# A nanobody against a Halomonas putative quinol monooxygenase

The starting design was a 112-residue nanobody modelled against a putative quinol monooxygenase from Halomonas. Its CDR1, CDR2 and framework lay against a helical stretch of the target, while CDR3 reached a neighbouring strand. All structures and binding effects here are computed predictions, not measurements.

Target sequence: MIYVVATSIAKEGFQDLYRESLISLVTPTRKEKGCLLYDLHQDKENASHFIFYEIWDNQSSLDKHSISEHLLAHQERTKEWLVSNDIYILDRIA

Starting nanobody: EVQLVESGGGLVQAGGSLRLSCVASGITISTRRMAWYRQPPGNERDWVATIAGGATAYADSVKGRFTVSRDNAKNTLYLQMNSLEPEDTATYYCWDSQSLIWGQGTLVTVSS

Predicted structure:
Amino acid sequence: MIYVVATSIAKEGFQDLYRESLISLVTPTRKEKGCLLYDLHQDKENASHFIFYEIWDNQSSLDKHSISEHLLAHQERTKEWLVSNDIYILDRIA
Amino acid sequence: EVQLVESGGGLVQAGGSLRLSCVASGITISTRRMAWYRQPPGNERDWVATIAGGATAYADSVKGRFTVSRDNAKNTLYLQMNSLEPEDTATYYCWDSQSLIWGQGTLVTVSS
């Protein structure tokens, strides 16, 4: 089991566009083999701040997600829209 | 701070080969989704290749000719370019999807 927290902050003026691009990932990603959880959140205190909670059955599934057509298209569309992007790959310890 | 430095560009005849390097500091590339992009003269940056863990993906225009790889001990991303064509002429950039940092670029010119 691979647990992921992925966070990003959109640039001023891009939060709505970025949100829509992130939403477009949800259905295709949930259909990927090995995707056990893929949930998008928007920070109540900062509307430009988005967080994914993800669970993958193994590292190979996460690697294939990282080069999936929908993720690569998203990356290409949004590469200039972000202030920050942080990805934490985690073990659940409690 | 994250820094990416590309090198290995130059002038090459069509059909030739080059290997580009991207030396990273401030990050450990083995855990990152890293990409190569290229910007042909007078055009926008186009995606070339991505590496994430043990997985790689390529733009259709370079598939079979280009190979992305990395050397974790040197914290260096590579792009091996074979069977180069004049249409491959561009400034090549490496990119870290997590830090959103671009390198300065290295120019590749392919002459016929």

Residues are numbered sequentially along each chain, not by an antibody scheme. Mutations always refer to the binder, and each design was made from the running best.

## Across the three loops

The first design was R33Q/A55S/Q98Y. R33 had touched target S66 and L71 and hydrogen-bonded to Q75, A55 had rested on target D63 and I67, and Q98 on target D86 and I87. Relative to the start, the design was predicted to bind far better, and it became the running best.

Q33 kept the bond to target Q75 and added one to the backbone of S66, S55 retained alanine's partners, and Y98 lay on target I87 and I89. Binder A52 also reached target D63, while binder Y37 left target K79. A new hydrogen bond and an aromatic ring over two isoleucines plausibly helped, though no single mutation could be credited.

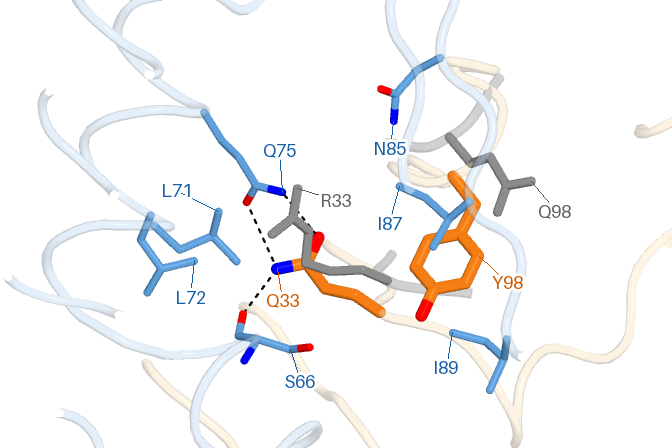
R33Q and Q98Y near target S66, Q75, I87 and I89, with old side chains gray, new ones orange and target residues blue. These views use one predicted model apiece and draw its polar contacts as dashes; some don't hold up in repeat predictions, and the text doesn't count them.

Next came A52I/S97Y/Y98W. A52 had touched target D63, the backbone of S97 had bonded to target N85, and Y98 had covered the isoleucines. The prediction was far looser binding, with no reliable pose. Three enlargements at once may have overcrowded the interface.

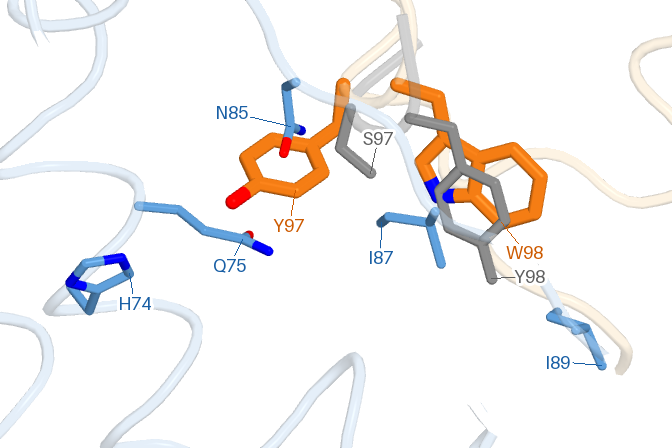
Y98W and S97Y near target Q75, N85, I87 and I89.

G53E/S97N replaced a glycine that grazed target D63 and the serine bonded to target N85. It left the nanobody a far weaker predicted binder that could not be placed with confidence. A glutamate beside an aspartate might have been repelled, or the loop might have needed its glycine.

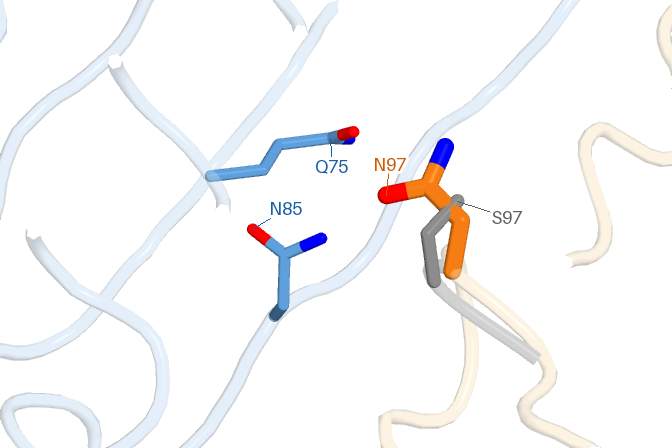
S97N laid onto the earlier design's pose, near target Q75 and N85.

T50Y/S97G/Y98K changed the residues meeting target L72, N85 and the isoleucine pair, respectively. Carrying these, the binder formed a far weaker modelled interaction and found no dependable pose. Possible causes included crowding at position 50, a floppier CDR3 and a charge on a hydrophobic patch.

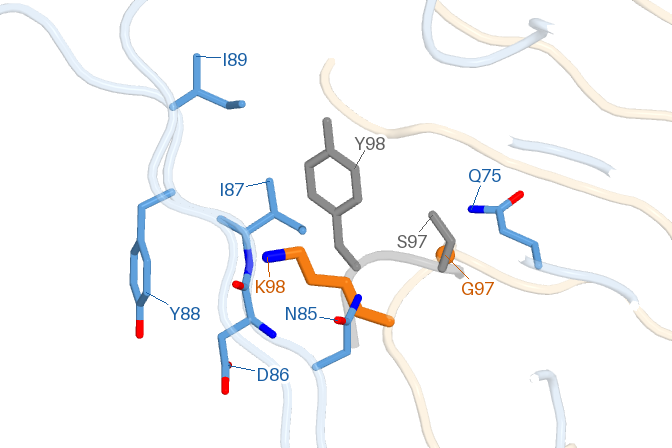
Y98K and S97G laid onto the earlier design's pose, near target N85, I87 and I89.

A52T/Y98L altered the contacts with target D63 and with I87 and I89. Relative to the running best, it probably bound far worse, and its placement was uncertain. Leucine preserved hydrophobicity but not the flat ring, and branched threonine may have fitted poorly where alanine had sat.

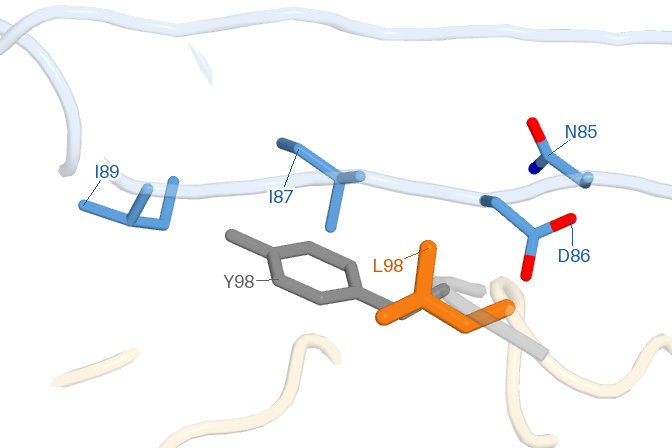
Y98L near target N85, I87 and I89.

## CDR2 and the target helix

In S55P/A57L, both original residues had touched target I67, and S55 also met D63. The pair came out far looser in the prediction, without a trustworthy pose. Proline restricts the backbone and leucine needs more room than alanine, so either could have disturbed a closely fitted loop.

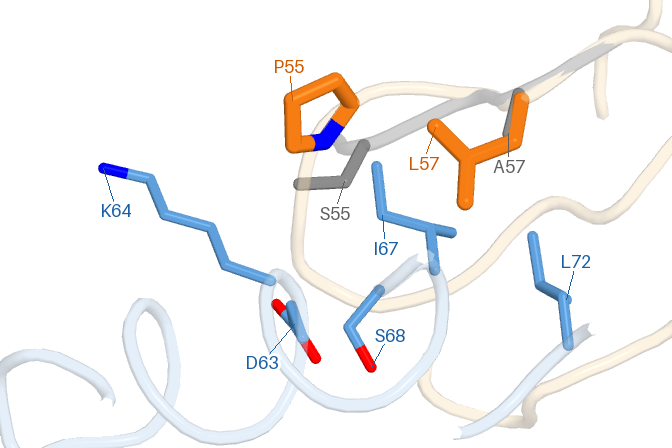
S55P and A57L laid onto the earlier design's pose, near target D63, I67 and L72.

Q33Y/S55Y/Y98W replaced the glutamine bonded to target S66 and Q75, the serine on D63 and I67, and the tyrosine on I87 and I89. It left the binder far weaker by prediction.

Y33 bonded to target D63 instead, Y55 bonded to target S60 and reached K64, and W98 stayed on the isoleucines. However, binder T50 lost target L72 and binder A52 lost target D63. The larger rings may have displaced CDR2, and their new bonds apparently did not compensate.

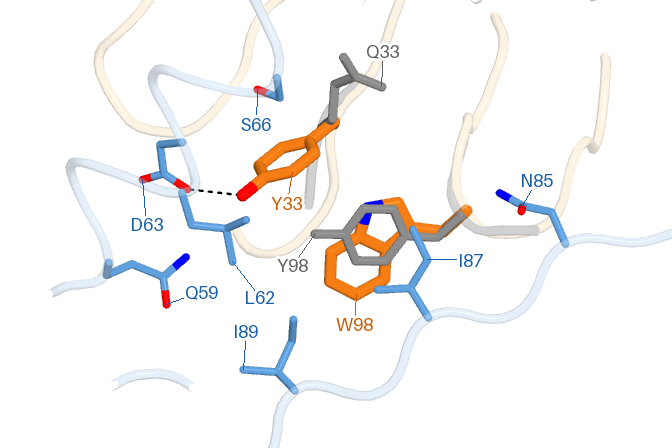
Q33Y and Y98W near target D63, S66, I87 and I89.

G54V/T56S/Y98F changed two residues that only brushed target D63 and I67, plus the tyrosine on the isoleucines. With these, the computed interaction was far weaker than that of the running best. V54 and S56 remained marginal, and F98 touched target I87 but not I89. So small a contact change explained little, and valine may have strained the loop.

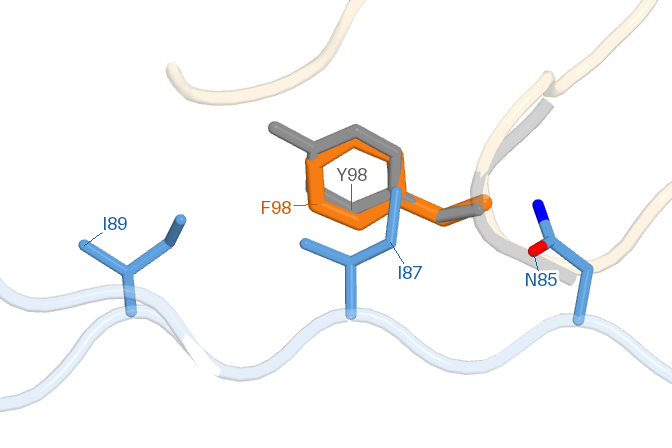
Y98F near target N85, I87 and I89.

G53Q alone replaced the glycine skirting target D63. Relative to the running best, it probably bound far worse. Yet Q53 touched target Q59, and the backbones of binder residues 53 and 54 bonded to D63. Binder Y37 regained target K79, while Y98 gained a backbone bond to target N85 and lost I89. These contacts did not explain the decline, which may have reflected a loop shape best suited to glycine.

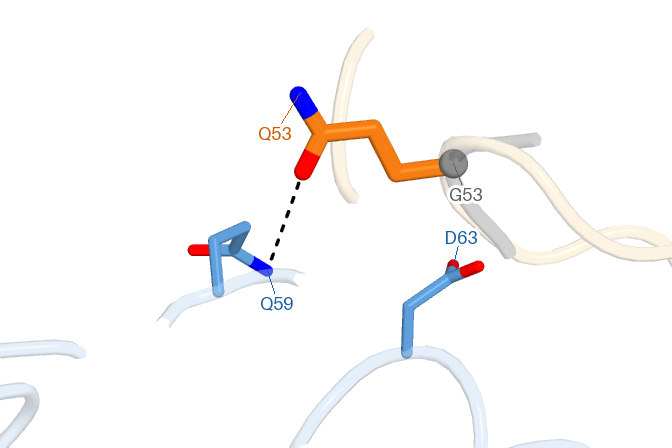
G53Q near target Q59 and D63.

T56V exchanged a threonine at the fringe of target I67 for a similarly shaped nonpolar residue. Its predicted binding was about indistinguishable from the running best, and it was not kept. V56 stayed peripheral, suggesting that the hydroxyl mattered little. Binder Y98 lost target I89 at no evident cost.

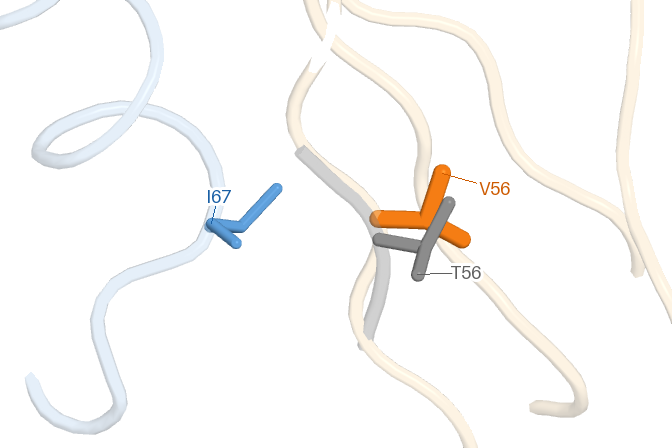
T56V beside target I67.

G53A added just a methyl group to the glycine near target D63. It left the nanobody a far weaker predicted binder with no credible pose. Since small and long side chains both fared badly, the likely requirement was glycine itself, which can adopt backbone angles unfavourable to other residues.

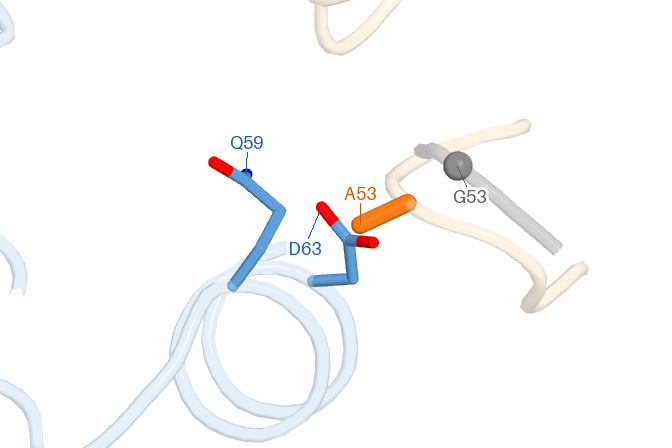
G53A laid onto the earlier design's pose, near target Q59 and D63.

## CDR3 and its CDR2 neighbours

T56V/W95Y combined the mutation near target I67 with replacement of a tryptophan that had rested on target Q75. Carrying both, the binder formed a stronger predicted interaction and became the running best. V56 remained marginal, and Y95 made no consistent target contact. Because T56V alone had been neutral, W95Y probably supplied the gain, although the contacts did not show how.

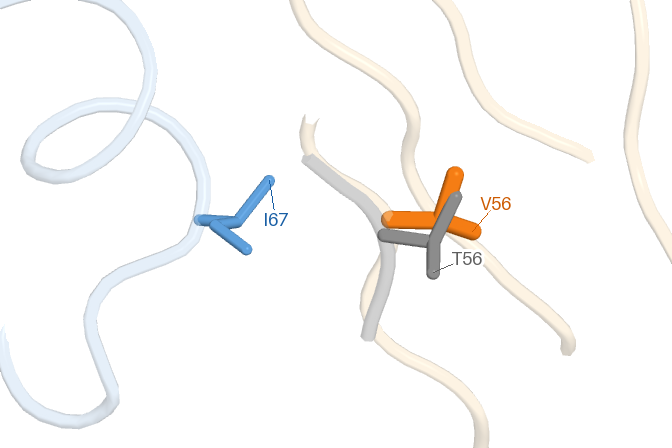
T56V beside target I67.

T50I/V56T/L100I changed the threonine on target L72, the valine near I67, and the leucine nestled against target L82, S84 and N85. Relative to the running best, it probably bound far worse, and no reliable pose emerged. Position 56 had tolerated either residue, so suspicion fell on the two isoleucines, whose shapes may not have fitted.

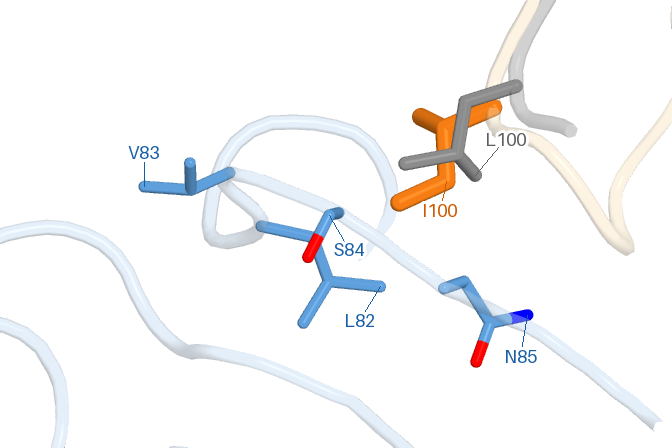
L100I near target L82, S84 and N85.

In G53F/V56I/A57G, G53 had grazed target D63, V56 had grazed target I67, and A57 had sat against I67. The prediction was far looser binding, with an unresolved pose. Losing G53 might have been enough, and removing the methyl of A57 could have added to the cost.

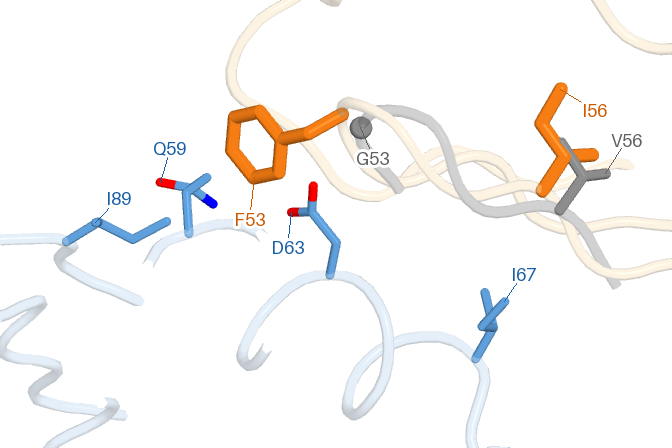
G53F and V56I near target Q59, D63 and I67.

S55D/L100R put charges in place of the serine on target D63 and I67 and the leucine on target L82, S84 and N85. It left the binder far weaker by prediction, with no convincing placement. Aspartate would have faced another acid, and arginine would have replaced a compact hydrophobic contact.

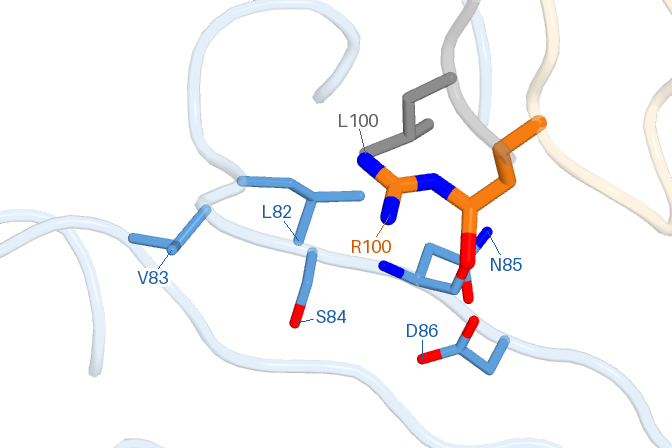
L100R near target L82, S84 and N85.

S97Y alone enlarged the serine whose backbone bonded to target N85. Carrying it, the binder formed a stronger predicted interaction and became the running best. Y97 kept that bond and laid its ring on target Q75, while binder Y37 gained a hydrogen bond to target E76.

The ring apparently took over the contact W95 had once made. Its earlier poor showing may therefore have come from the accompanying A52I and Y98W, or from competition with W95.

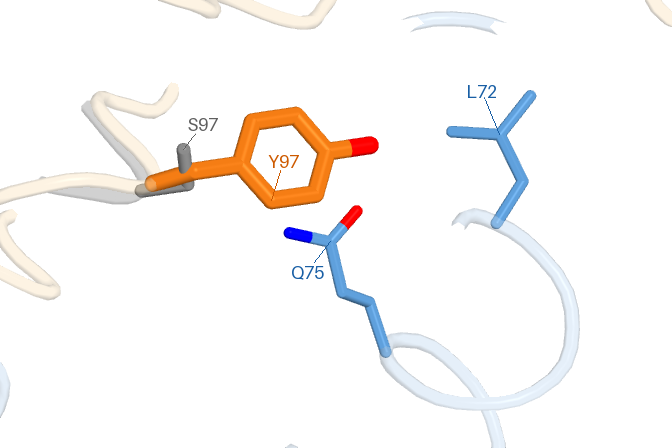
S97Y near target L72 and Q75.

## The assembled interface

The best design overall carried R33Q/A55S/T56V/W95Y/S97Y/Q98Y. It had a confidently modelled interface and was predicted to bind far better than the start.

Final nanobody: EVQLVESGGGLVQAGGSLRLSCVASGITISTRQMAWYRQPPGNERDWVATIAGGSVAYADSVKGRFTVSRDNAKNTLYLQMNSLEPEDTATYYCYDYYSLIWGQGTLVTVSS

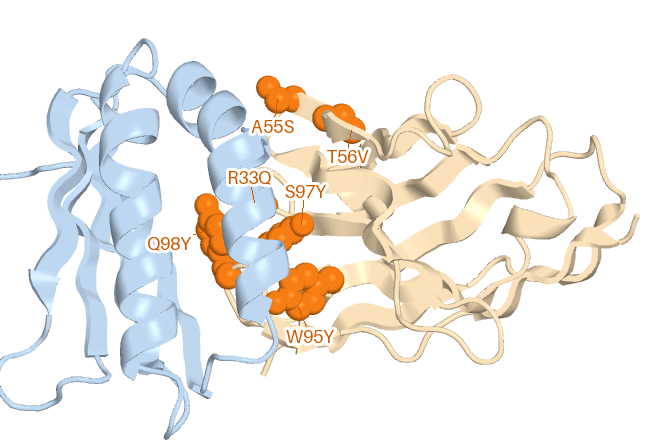
The final complex, with the target pale blue, the binder pale orange and side chains that differ from the start as orange spheres.

## What this target wants

On the helical side, the predictions favor a glutamine at binder position 33 bridging target S66 and Q75, with small residues at 52, 55 and 57 against target D63 and I67. Binder W47 and T50 covered target L72, and binder Y37 bonded to target E76. Position 53 should stay glycine, whereas 56 accepted threonine or valine.

Along the strand, they favor CDR3 backbone bonds to target N85, tyrosines at 97 and 98 resting on target Q75 and I87, and leucine at 100 against target L82, S84 and N85. Tyrosine appeared preferable to tryptophan at 95, even without a steady contact.

The predictions argue most directly against any side chain at 53. They also discourage bulk in the closely packed CDR2 positions, acids near target D63, and replacement of binder Y98 or L100, though that evidence came from combined mutations.